The target is a DUF4783 domain-containing protein from Bacteroidota.

Target sequence: MKKYFTSLLVFASLCSFTFATGIDDVLSALKSGNATQVAKYFDKTVDITLPGKSNNYSKSQAEVVLKDFFRINSIRAFNIIHQGENAGSQYCIGNLVTSNGTFRTTIFMKQKGDKQALQELRFETR

Starting binder: NPSSALLRAALKALVTLYFFSLRRGPEQESAAEAGGASRYEVERYRRRREMYQRLLDRVVDLLEAQ

This is the structural model for those sequences.
């Protein structure tokens, strides 16, 4: 009886972590300044906010915008303040430390069927 | 510190409420434009979204200060 209880607890723990992979990949890509890897998760359109401007971009234009942002602002670190999940959709809020200062960063990913799509990416001066 | 833990829990709940109940994504703004909404109506959508974003920013500032 105790042996089956232990196995059940291990299985339940593994199931608890199955919904985090998409946003973890985005966070890893942000830390490395890899806009192309972030862009793999972009929805058909994505809302990108930079200091002083905000727009809804196509996936391909969003990648160009993000590449330019990483070119100007060399990434040094990303520190998570808080993240959460509901019904497969996930968000993360943190501080992106760059060569030009720290940006308050917001990431929102929506669950679409079996995939997660990045719908909003914000970088604001703070 | 139990009062600090209660404050953090309340702030986290407010962030969750924002993202899953209050957030108005760009698709709602774009749908209004596609549906023939005036530039005044689109601007009202934008201002409301910006207001909720500012409120979120204040909640996140409080979370960070903990």

All structures and binding outcomes here were predicted from computer models, and none was measured.

The first mutant was V15->L, in the binder's first helix, where valine rested against target H82 and Y91. Relative to the start, the edit reduced predicted binding. Leucine kept target Y91 but traded H82 for I93, and binder F20 lost some of its contacts. The longer side chain probably fitted less well, and the start remained the current lead.

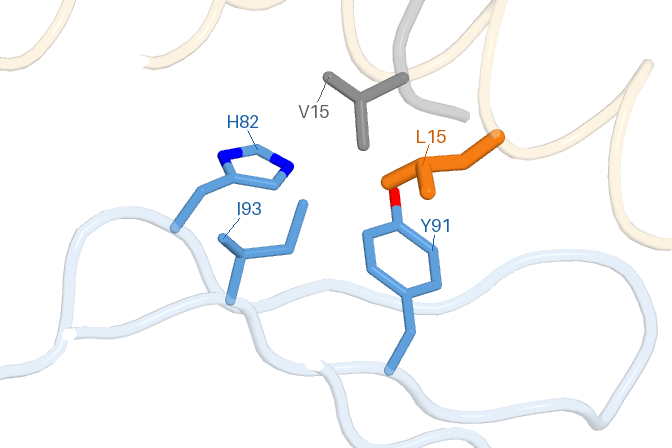
V15->L beside target H82, Y91 and I93, with the old side chain gray, the new one orange and target residues blue. Only one of the repeated predictions is pictured each time, with dashes for its possible hydrogen bonds; the discussion ignores those that don't recur across predictions.

R8->I + F20->W + E27->N replaced an arginine grazing target I81, a phenylalanine covering target E85, N86, S89, Y91 and F108, and a glutamate with no regular partner. The prediction was that engagement would be preserved. W20 found no lasting contact, but the binder shifted, bringing its F19 to target N86 and S89 and its V15 to target F108. That may have offset the loss. The edits were not kept.

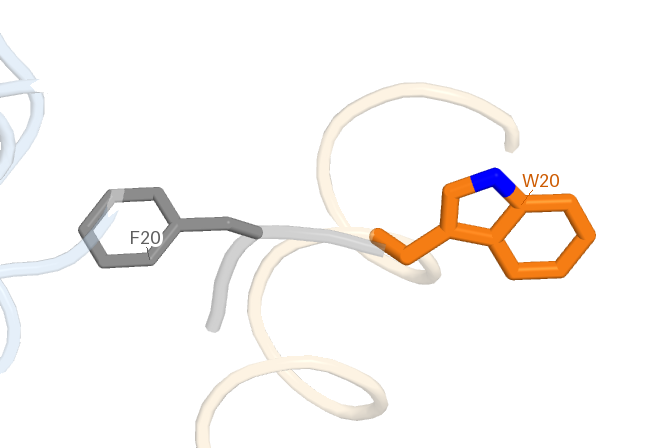
F20->W, with the old binder laid onto the new pose and no target residue near enough to draw.

R23->K changed a first-helix arginine that leaned on target F108 and formed a salt bridge with E120. I'd call this one neutral for predicted binding, and it was set aside. Lysine held neither contact, although binder Q53 gained a hydrogen bond to target R122, possibly compensating.

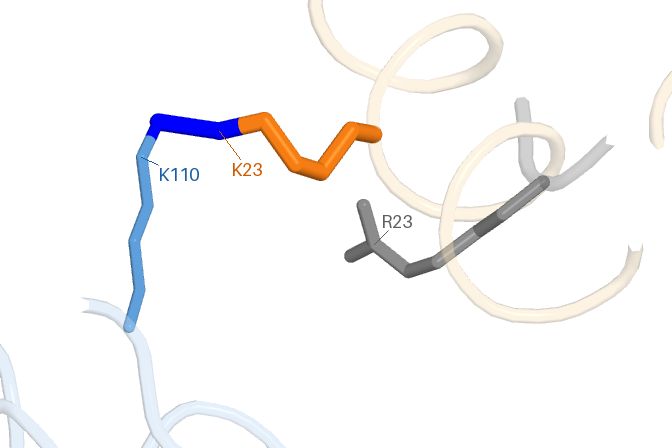
R23->K near target K110, with the old binder overlaid on the new pose.

T16->S + F19->L + D61->P involved both helices. Binder T16 had hydrogen-bonded to target Y91, F19 had sat among target Y91, I93, T106 and F108, and D61 had paired with target R104. In the models, this form performed worse than the current lead. Leucine retained the same neighbours, but serine only brushed target Y91 and proline lost the salt bridge. Proline also tends to disrupt helices, though no single edit could be blamed.

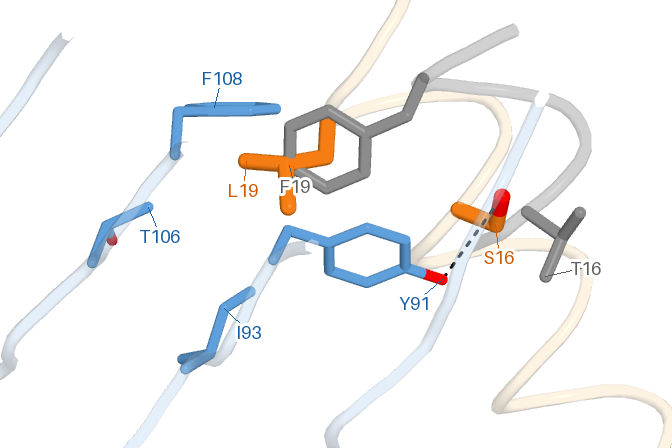
F19->L and T16->S, overlaid in the new pose, with target Y91, I93, T106 and F108.

R8->K + R23->I + L63->H altered the light touch on target I81, the arginine serving target F108 and E120, and a second-helix leucine against target H82. Their combined effect was to lower predicted binding. Binder I23 met target K110 instead, while binder K8 and H63 made only glancing contacts. The lost salt bridge and looser packing may both have contributed.

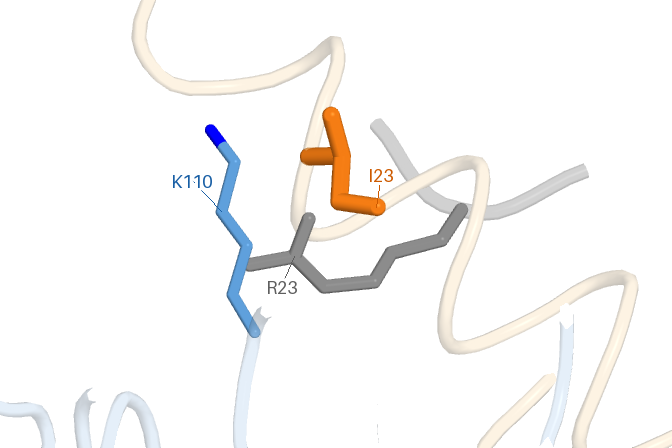
R23->I beside target K110, with the old binder overlaid on the new pose.

F19->P replaced the ring lying on target Y91, I93, T106 and F108. With this edit, engagement was expected to suffer. Proline made no stable contact, the binder moved, and its F20 left target N86 and S89. Uncovering a largely hydrophobic patch and straining the helix were both plausible costs.

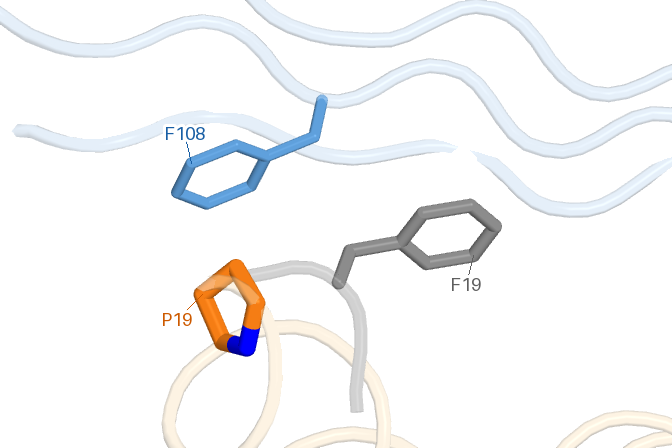
F19->P near target F108, with the old binder overlaid on the new pose.

F19->A + R23->S + Q53->D changed that same ring, the arginine paired with target E120, and a second-helix glutamine against target R122. I'd count this mutant a loser for predicted binding. The pose shifted, with alanine reaching only target F108 and serine holding nothing. Binder D53 gained a salt bridge to target R122, apparently too little to repay the losses.

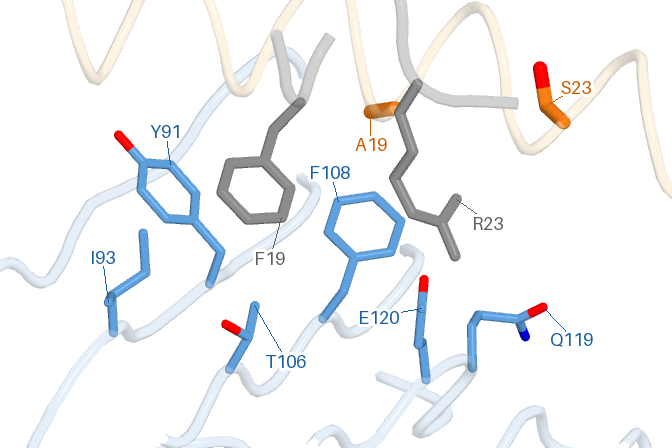
F19->A and R23->S with target Y91, I93, T106, F108, Q119 and E120.

T16->N exchanged the threonine that hydrogen-bonded to target Y91. This form was predicted to outperform the start, and it became the current lead. In a shifted pose, asparagine lay against target Y91, hydrogen-bonded to it through both side chain and backbone, and also bonded to the backbone of target E85. An amide can donate and accept hydrogen bonds farther out than threonine's hydroxyl, which probably suited this spot.

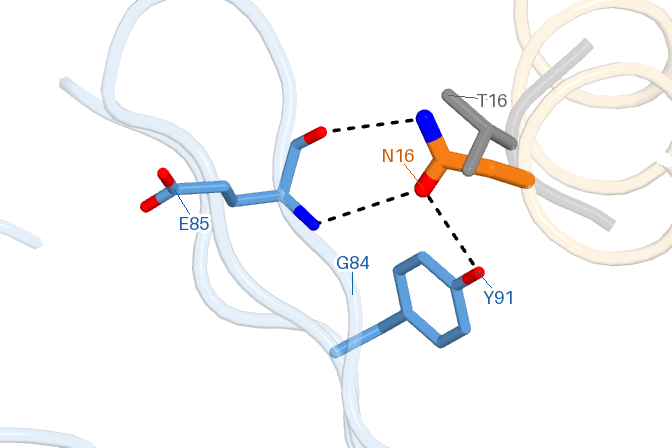
T16->N with target G84, E85 and Y91.

F20->I swapped the ring that now contacted target E85, N86, Y91 and F108. It did essentially nothing to predicted binding and was not kept. Isoleucine touched only target N86, and binder N16 lost some hydrogen bonding, while binder V60 regained target R104. The contacts did not readily explain why so little changed.

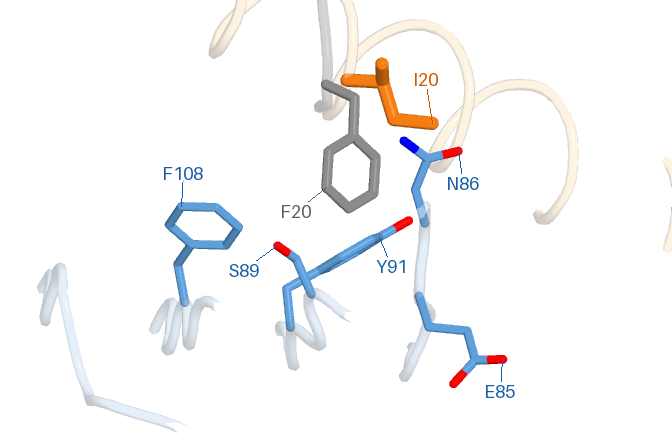
F20->I with target E85, N86, S89, Y91 and F108.

K12->Y replaced a first-helix lysine lying along target H82. The models indicated that engagement would be severely impaired. Tyrosine merely skimmed target H82, E85, N86 and Y91. As the pose moved, binder V15 lost target H82, and binder N16 traded its bond to the target E85 backbone for one to N86. The bulky ring may have pushed the helix out of a favorable position.

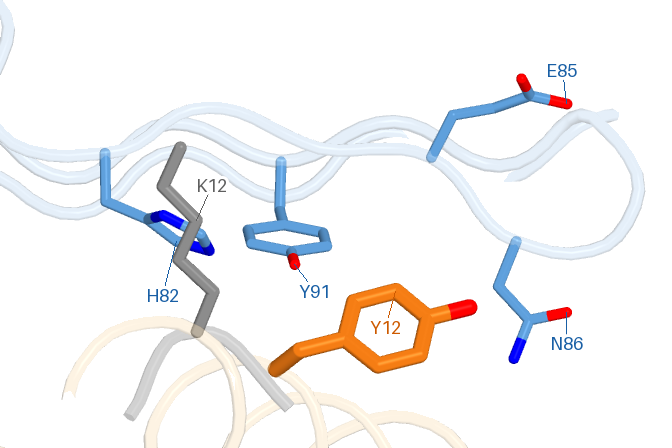
K12->Y, overlaid in the new pose, with target H82, E85, N86 and Y91.

P26->K changed a first-helix proline that had no consistent target contact in the current lead. I'd call it a big winner for predicted binding, and it was carried forward. Lysine formed a salt bridge with target E120, despite lying near the positive R122. Binder R23 also gained a hydrogen bond to target Q119 and no longer crowded R122. Better charge pairing and removal of a helix-distorting proline could both have helped.

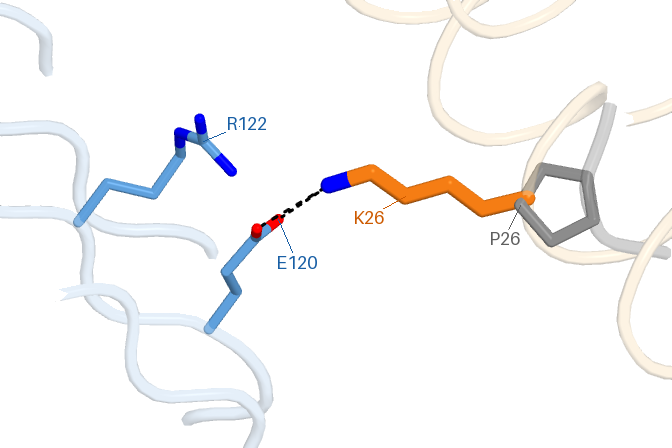
P26->K with target E120 and R122.

V15->A trimmed the valine touching target H82 and Y91. This form was computed to be on a par with the current lead, which stayed in place. Alanine kept only target H82, but binder K12 gained a hydrogen bond to that histidine and binder L56 settled against target I93. The site seemed to tolerate shrinking better than the earlier enlargement to leucine.

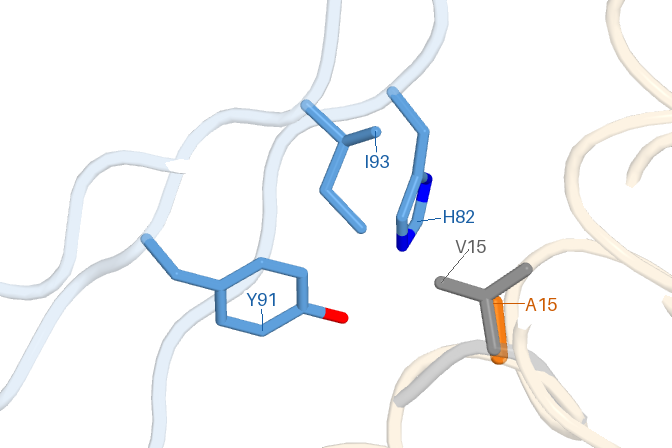
V15->A with target H82, Y91 and I93.

R23->K + L56->K + E64->K came next. Binder R23 had engaged target F108, Q119 and E120, and L56 had grazed target I93. Binder E64 had touched target I81, hydrogen-bonded to N95 and formed salt bridges with R104 and R126. Together the edits weakened predicted binding. K23 retained target F108 and E120 and K56 made faint contacts, but K64 kept only target I81. I suspect the charge reversal beside the target arginines, although it was never tested alone.

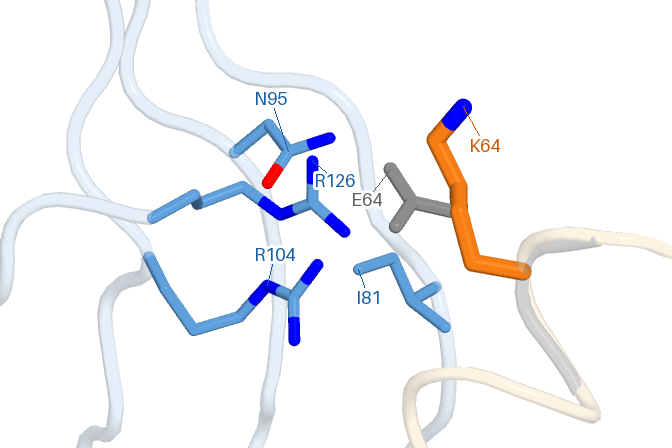
E64->K with target I81, N95, R104 and R126.

E41->I + Q53->R + E64->D, all in the second helix, changed a glutamate without a target partner, a glutamine just reaching target R122, and that same well-connected E64. Engagement was expected to hold steady, so the current lead stayed. Aspartate kept target I81, N95 and R104 but lost R126, while binder R53 lay against the like-charged target R122. Retaining an acid at position 64 probably preserved what mattered there.

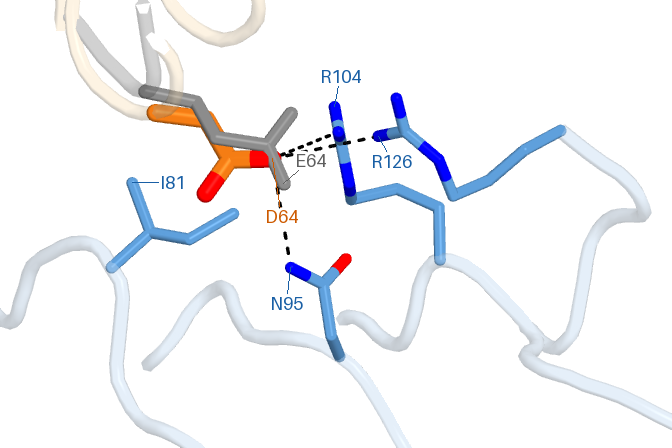
E64->D with target I81, N95, R104 and R126.

V15->A + L22->R + G35->A combined trimming the valine on target H82 and Y91 with edits at two first-helix positions lacking stable contacts. I'd rate this a winner for predicted binding, and all three edits entered the current lead. Binder R22 paired with target E120, near R122, while binder K26 switched from target E120 to D47. A15 kept target H82, and A35 had no partner. Since V15->A alone had been neutral, the rearranged salt bridges were a plausible cause, but alanine at 35 could also have steadied the helix.

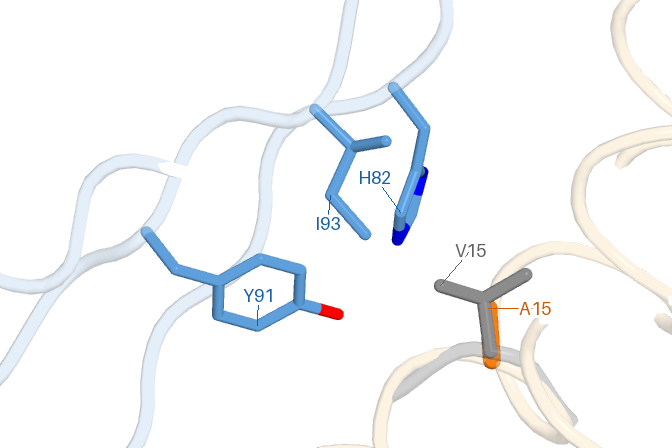
V15->A among target H82, Y91 and I93.

E64->D was then tried alone, shortening the acid that reached target I81, N95, R104 and R126. Its modelled performance matched the current lead, and it was not adopted. Again only the bridge to target R126 disappeared, suggesting that this contact was dispensable.

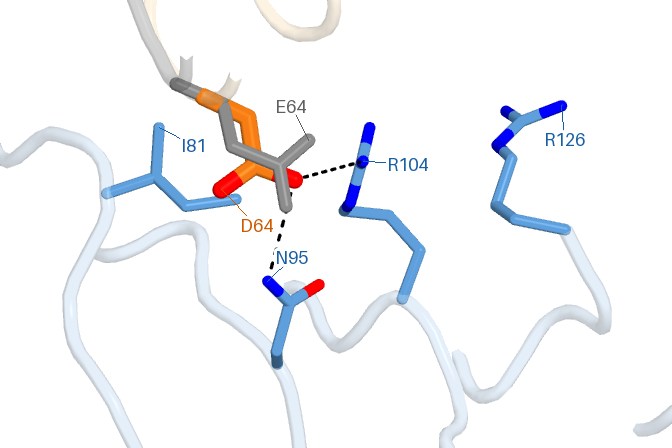
E64->D beside target I81, N95, R104 and R126.

R22->Y replaced the arginine paired with target E120 and close to R122. It left predicted binding essentially unchanged, and arginine stayed. Tyrosine hydrogen-bonded to both target residues, while binder K26 regained its salt bridge to target E120. Position 22 evidently did not need a charge, perhaps because the lysine could cover for it.

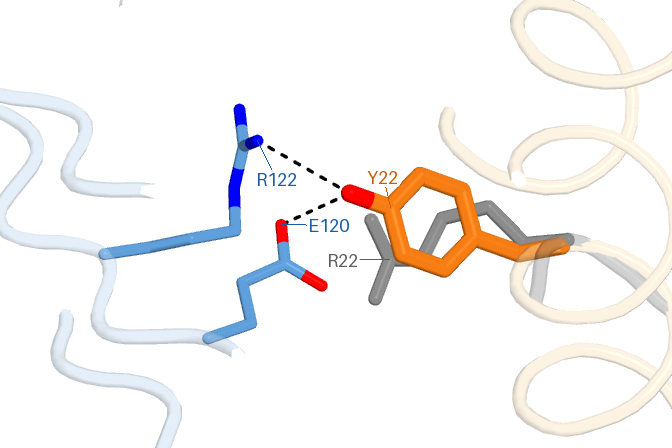
R22->Y with target E120 and R122.

K12->Q + E33->K + E64->D changed the lysine that touched and hydrogen-bonded to target H82, a glutamate with no steady partner, and the acid bridging target R104 and R126. The binder was predicted to engage about as well as before, and the edits were dropped. Q12 still lay against target H82 without the hydrogen bond, D64 lost target R126, and binder R8 bonded to the backbone of target I81. Slender, flexible glutamine seemed to fit where tyrosine had not.

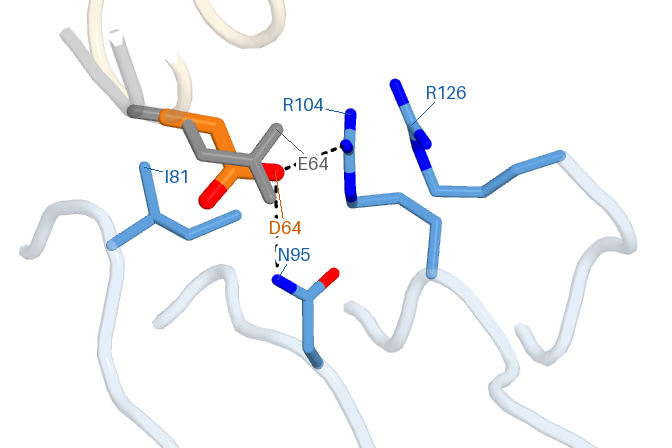
E64->D near target I81, N95, R104 and R126.

The best design overall carried V15->A + T16->N + L22->R + P26->K + G35->A. It was predicted to bind far better than the start, with a confidently modelled interface.

Final binder: NPSSALLRAALKALANLYFFSRRRGKEQESAAEAAGASRYEVERYRRRREMYQRLLDRVVDLLEAQ

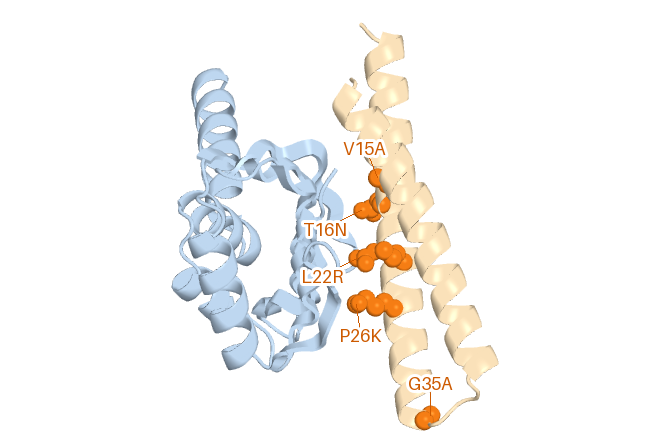
The final complex, with the target pale blue, the binder pale orange and side chains that differ from the start as orange spheres.

For this target, the predictions favored helices laid across its strands, with a hydrophobic centre and polar contacts around it. Binder F19 covered target Y91, T106 and F108, and every mutant that replaced it fared worse, though only proline was tested alone. Neighbouring F20 was more forgiving. Binder L56, V60 and L63 added packing around target I81, H82 and I93. Near target H82 and Y91, the models preferred a slender polar side chain at binder position 12, alanine or valine at 15, and asparagine at 16 to reach the target E85 backbone.

The favored charges were complementary: binder K26 and R23 faced target D47 and E120, supported by arginine or tyrosine at 22, while binder D61 and either acid at 64 faced target R104. The predictions argued against a bulky ring at 12, leucine at 15, proline within the contacting helices and, less certainly, a positive charge at 64.